How does a small protein grip a surface where oily side chains sit among charged ones and loops leave backbone exposed? It has to cover the nonpolar patches without stranding the polar groups beside them. That is the problem posed by this site on a Microcin J25-processing protein McjB C-terminal domain-containing protein from Pseudomonadota. Every structure here, and every gain, loss or lack of change, is a computational estimate rather than a measurement.

The target sequence is: MPVSDHMRIEQLEQIASKFRRAIEMVPESSRPVSFEYFPNGSCGDSSLLLGAHFVDLEIAGFEYISGERGCQSEGTWTSHAWLERNGCVIDITADQFSDAPSPVIVADPSPWHYQFERNGAKPSDFRMWNGMGVDFLKPMYSAIKEILEEQSGGMSS

The starting binder, a 93-residue minibinder, is: MKYVKIKQEIKDIEDFVEKLSKYAKVEVYESFDSKKYYVEFEINGFKVKLEILVNKNGVKILMKVPDYDEDDEDIVKELEEAVEKFLEKVQNA

Predicted starting complex, target first:
Amino acid sequence: MPVSDHMRIEQLEQIASKFRRAIEMVPESSRPVSFEYFPNGSCGDSSLLLGAHFVDLEIAGFEYISGERGCQSEGTWTSHAWLERNGCVIDITADQFSDAPSPVIVADPSPWHYQFERNGAKPSDFRMWNGMGVDFLKPMYSAIKEILEEQSGGMSS
Amino acid sequence: MKYVKIKQEIKDIEDFVEKLSKYAKVEVYESFDSKKYYVEFEINGFKVKLEILVNKNGVKILMKVPDYDEDDEDIVKELEEAVEKFLEKVQNA
């Protein structure tokens, strides 16, 4: 296995963790409703925002993955979403589940994600989706990018 | 300001959305614990976009501020008031 693959996992984790922290810093008045109780209820939208960020950083190949676990008759059924590229999982909202090993998971592979029955992959960049929701994610994305630029040392003046 | 909370008490969300769909484009997204509506209509030449969330905590309505008006507090306030009046009319129709 090339040494660069090991370095890429650490870099991806740093990027994902910074992105998650930026989401947490967006003021409530600047959030769409899915982010009101972040990370709860935001797994899909968070993944699509991160996907757009990866595209802007020229990190290619990640797809939006959704999956389901649990049993509807027992009231335990739920769904989740994350990004994945060739077995490498990036999930920035895992802590909405009490059994997750950490809030942010960047792993290749991620055994915790085996428990979800996966649906088909979709584009990871929210800007490639069709529907009215795109318009509500654009301002959130802009706010996140402004925060990330401020954190990277002052290109915001 | 990117979003404005629209204060509207909704008595029957399904009846309200049905009435609203006569004037607006509506998309519905359901998840295991909530329902989300995206709504688009026009008031006085302004395109209004709403996000409506329904869950166990109630109904929440969010208006996206148009990009070209987001820094004009007077225009945003007038639009907010017009939207509130329109939604009240729709609900009571």

Each step mutates the working design, the best binder so far, and is compared with it.

What happens when E27Q and E51K remove negative charge from the binder's sheet? Predicted binding is much weaker, and both mutations are dropped. In the starting design, Glu27 lies against the target's Gly131 and Met132, while Glu51 touches its Val33 and Phe136. The glutamates also hydrogen-bond to the target's backbone, at Met132 and Val33 respectively. The variant has no reliable pose, and this step cannot separate the two mutations.

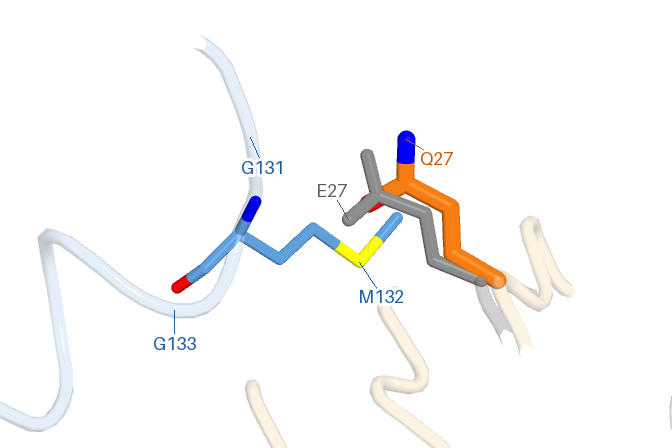
E27Q is overlaid on the earlier pose near Gly131, Met132 and Gly133, with the old side chain gray, the new one orange and target residues blue. Only one of the repeated predictions is pictured each time, with dashes for its possible hydrogen bonds; only those that persist from model to model count as bonds in the text.

How does K64L, on the fifth strand, fare? It is predicted to be strongly beneficial and joins the working design. Leucine touches the same target residues as lysine did: Asp135, Phe136 and Pro139. The lysine had no salt bridge there, so a likely explanation is that leucine covers the phenyl and proline rings without bringing an unpaired charge. The binder's Tyr3 also gains a hydrogen bond to the backbone of target Met140.

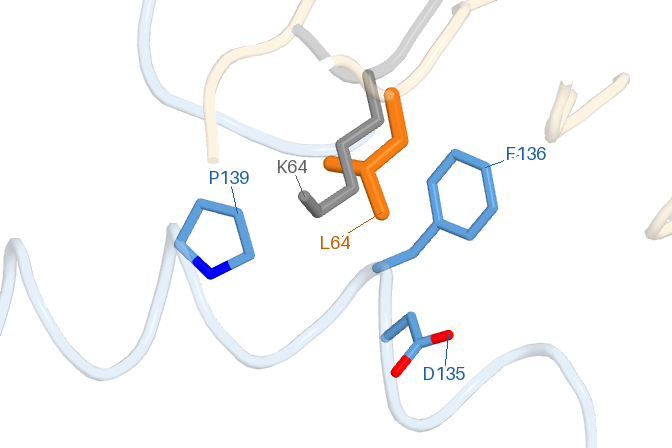
K64L is shown with target Asp135, Phe136 and Pro139.

What does Y3P do on the first strand? Predicted binding becomes far weaker, so Tyr3 stays. The tyrosine spans the target's Ser30, Arg31, Pro32, Phe136 and Pro139 and hydrogen-bonds to the backbone of Phe136 and Met140. Proline merely grazes Pro139. It has little reach and no backbone NH, so it probably both empties this space and distorts the strand.

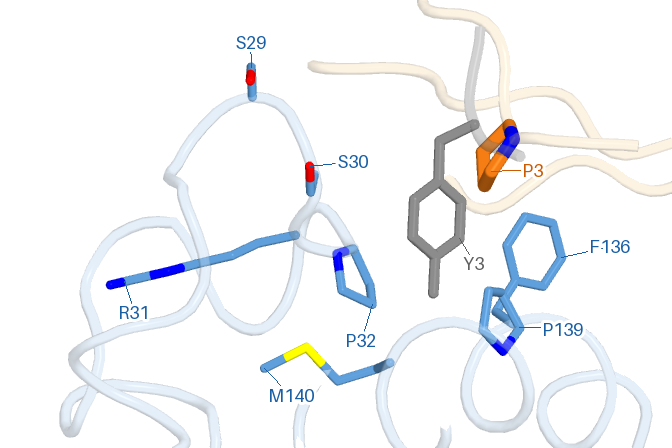
Y3P is shown with target Ser29 to Pro32, Phe136, Pro139 and Met140.

And if E27L and K60Y replace charges with more hydrophobic side chains? The pair is predicted to be strongly deleterious and is discarded. Leu27 still touches target Met132 but loses Gly131 and the backbone hydrogen bond. Tyr60 rests on target Val33, giving up the lysine's salt bridge with Glu36, while the binder's Glu51 loses its hold on Val33. Any of these losses could contribute.

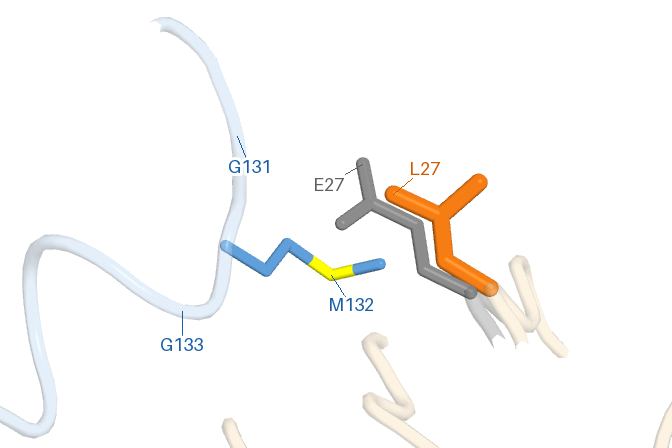
E27L is shown with target Gly131, Met132 and Gly133.

What comes of combining Y3I with L62K? Predicted binding is much stronger, and both enter the working design. Ile3 gives up the tyrosine's hydrogen bonds but keeps most of its packing, and its backbone now hydrogen-bonds to that of target Ser29. Leu62 simply lay against target Pro32 and Val33. Lys62 retains Val33, forms salt bridges with the target's Glu28 and Glu36, and hydrogen-bonds to the backbone of Arg31. Both side chains seem suited to this loop, though neither can be credited alone.

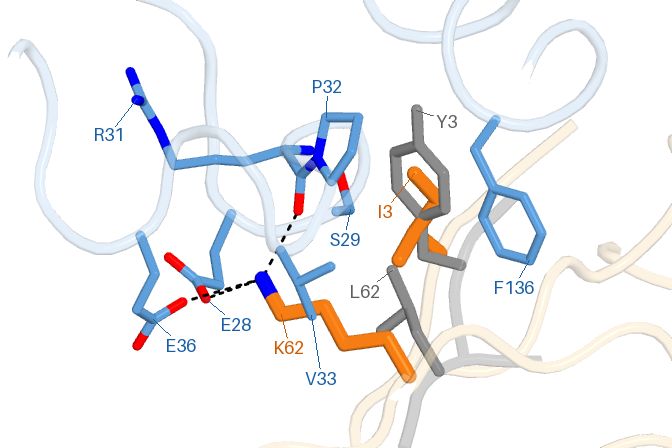
Y3I and L62K are shown with target Glu28, Ser29, Arg31, Pro32, Val33, Glu36 and Phe136.

How do K5R and F32H compare? Together they are predicted to be neutral and are not kept. Arg5 forms salt bridges with the target's Glu28 and Glu36, which Lys5 hardly reached. His32, in a loop, preserves the phenylalanine's contact with target Trp77 and Thr78 and adds a hydrogen bond to Thr78. The binder's Lys62 already pairs with those glutamates, so another positive charge may add little.

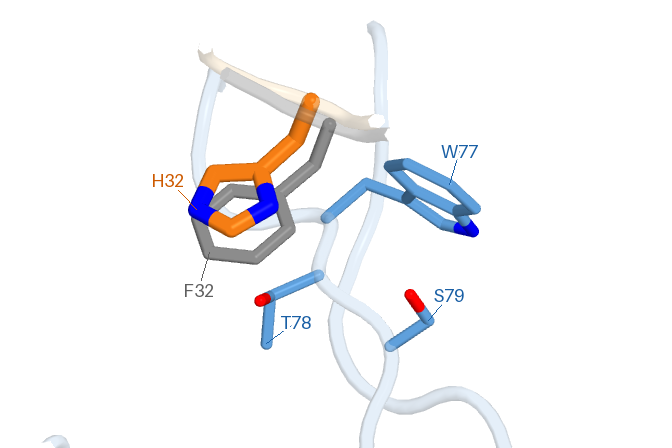
F32H is shown with target Trp77, Thr78 and Ser79.

What does E51K do on its own? Predicted binding is far weaker, and Glu51 is retained. This fourth-strand glutamate nestles against the target's Pro32, Val33 and Phe136 and hydrogen-bonds to the Val33 backbone. With lysine, no dependable pose emerges. A carboxylate can accept a hydrogen bond from a backbone NH, whereas charged lysine cannot, and it would add to an already lysine-rich sheet. This mutation could by itself account for the first step's result.

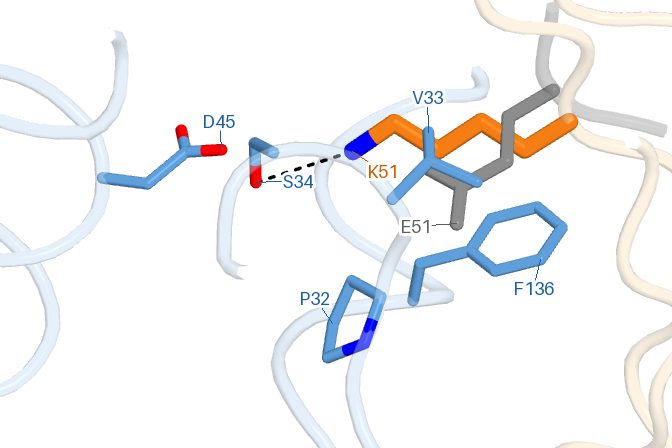
E51K is shown with target Pro32, Val33, Ser34, Asp45 and Phe136.

What about F32H alone? Predicted binding is essentially unchanged, so Phe32 stays. Either ring lies against the target's Trp77 and Thr78. Histidine's extra hydrogen bond to Thr78 may only repay the cost of taking a polar group away from water.

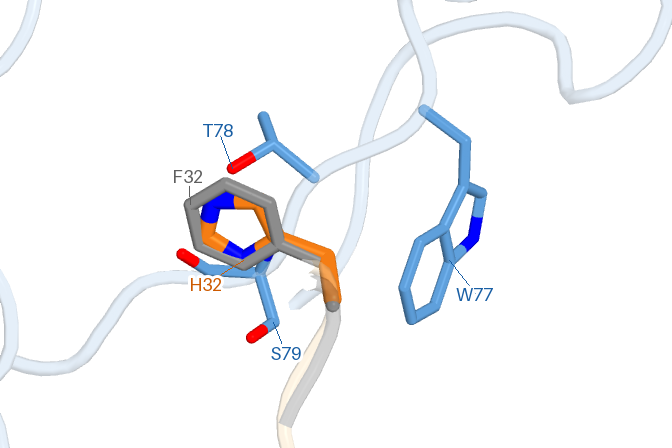
F32H is shown beside target Trp77, Thr78 and Ser79.

Where do V26D and K60R lead? They are predicted to be deleterious and are left behind. Asp26 touches target Met132, which the valine only brushed. Lys60 rests against target Glu36, whereas Arg60 forms a salt bridge with it and hydrogen-bonds to Tyr37. However, the binder's Ile3 loses its backbone bond to target Ser29, and Lys25 leaves Met132. Aspartate is a poor strand former and might unsettle the sheet, but the two mutations are not separated.

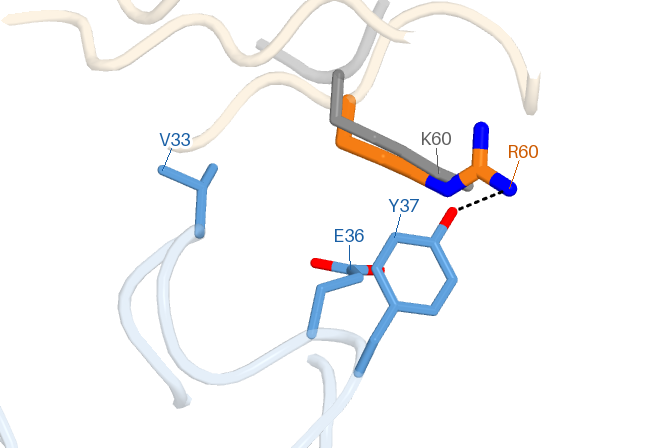
K60R is shown with target Val33, Glu36 and Tyr37.

What is the effect of V76I, in the binder's second helix? It is predicted to be neutral and is not adopted. Neither side chain makes lasting contact with the target, which fits a conservative change away from the interface.

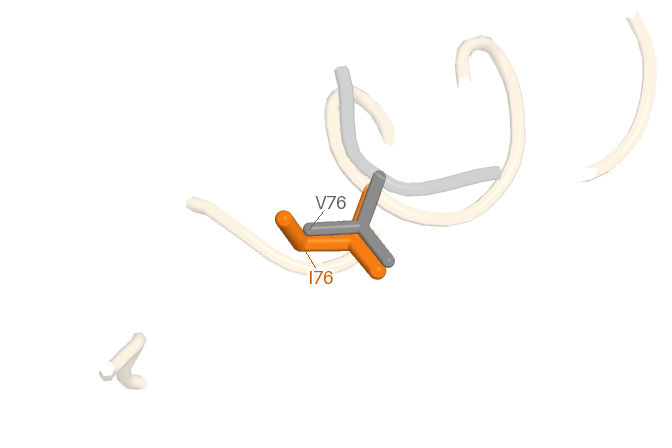
V76I is shown, with no target residue near enough to draw.

How does F32H behave alongside K36I? Predicted binding is about the same, and the working design stands. His32 again hydrogen-bonds to target Thr78. On the third strand, Ile36 packs against target Val33 and Ser34, surrendering the lysine's hydrogen bond to Ser34 and salt bridge with Asp45. Since F32H alone is neutral, those polar links look replaceable, perhaps by the nonpolar packing.

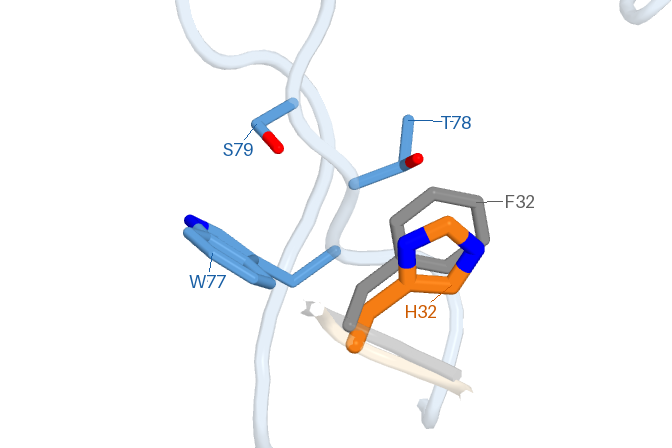
F32H is shown near target Trp77, Thr78 and Ser79.

What follows from K60V? The mutation is predicted to be neutral, so Lys60 remains. Valine keeps the contact with target Glu36 and adds Val33, while the binder's Lys5 picks up a salt bridge with Glu36. With other lysines serving that glutamate, position 60 apparently needs no charge.

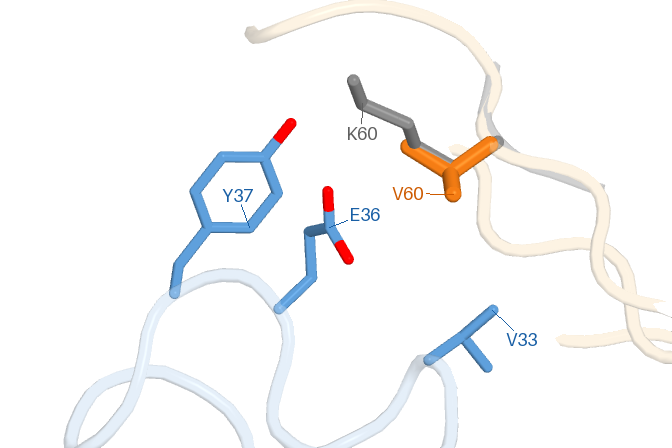
K60V is shown with target Val33, Glu36 and Tyr37.

What does N57H change in the binder's loop? Predicted binding holds steady, and Asn57 stays. Both side chains lean on target Tyr37, and the histidine ring finds no new partner.

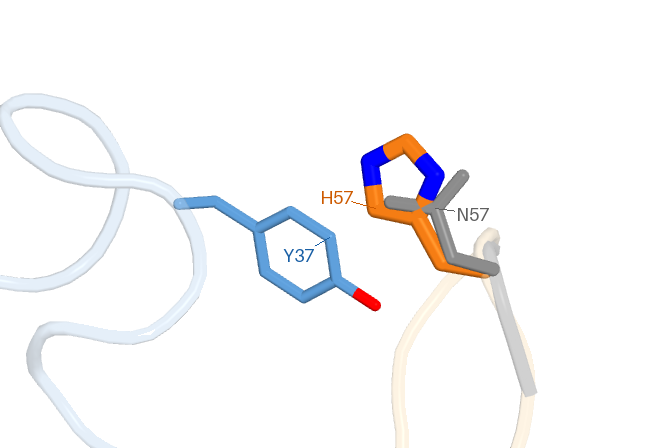
N57H is shown with target Tyr37.

How about S31D, on the second strand? This is predicted to be neutral and is not carried forward. Serine has no persistent target contact, while aspartate hydrogen-bonds to target Ser79. At the rim of the interface, water probably serves either group about as well.

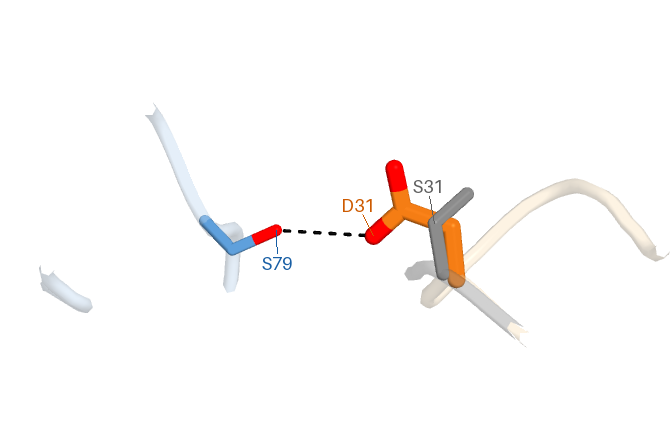
S31D is shown with target Ser79.

And N57H together with K60T? Predicted binding is neither clearly stronger nor weaker, and the pair is set aside. His57 still meets target Tyr37. Thr60 trades contact with target Glu36 for Val33, and the binder's Lys5 again pairs with Glu36. Both positions appear tolerant of these swaps.

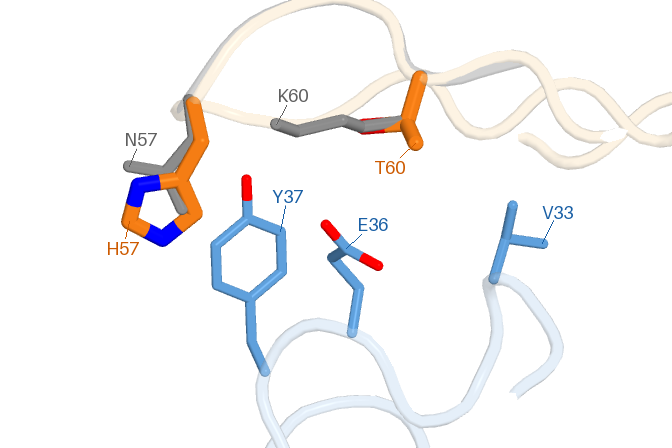
K60T and N57H are shown with target Val33, Glu36 and Tyr37.

The best design overall carries Y3I, L62K and K64L, and its predicted binding is much stronger than at the start, with a confidently modelled interface.

Its sequence is: MKIVKIKQEIKDIEDFVEKLSKYAKVEVYESFDSKKYYVEFEINGFKVKLEILVNKNGVKIKMLVPDYDEDDEDIVKELEEAVEKFLEKVQNA

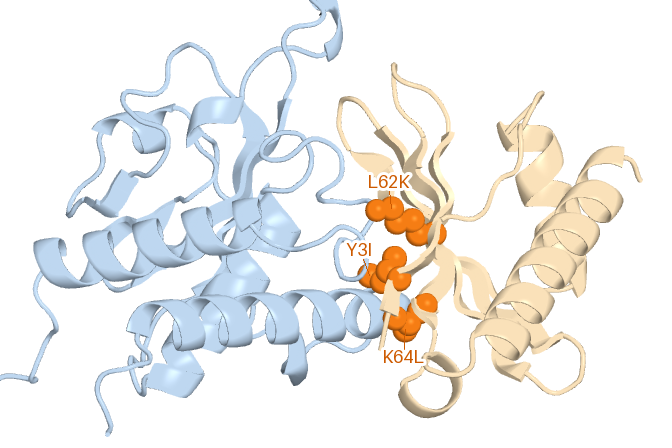
The final complex has the target in pale blue, the binder in pale orange and the side chains that differ from the start as orange spheres.

So what does this target want? The predictions favor a sheet that covers its nonpolar patches while satisfying the nearby backbone. The clearest preferences are for leucine at binder position 64, over target Phe136 and Pro139, and glutamate at 51, bonded to the backbone of target Val33. Isoleucine at 3 and lysine at 62 are favored as a pair, one packing along the target's Ser29 to Pro32 loop and the other meeting Glu28 and Glu36. The binder's Glu27, Tyr38 and Lys49 engage the target's Met132 to Phe136 stretch, though none is tested alone.

The predictions argue against lysine at 51, proline at 3, and the pairs E27L with K60Y and V26D with K60R. Binder positions 5, 31, 32, 36, 57 and 76 accept the substitutions tried, and 60 accepts valine or threonine, but extra hydrogen bonds and salt bridges around the rim bring no clear predicted gain.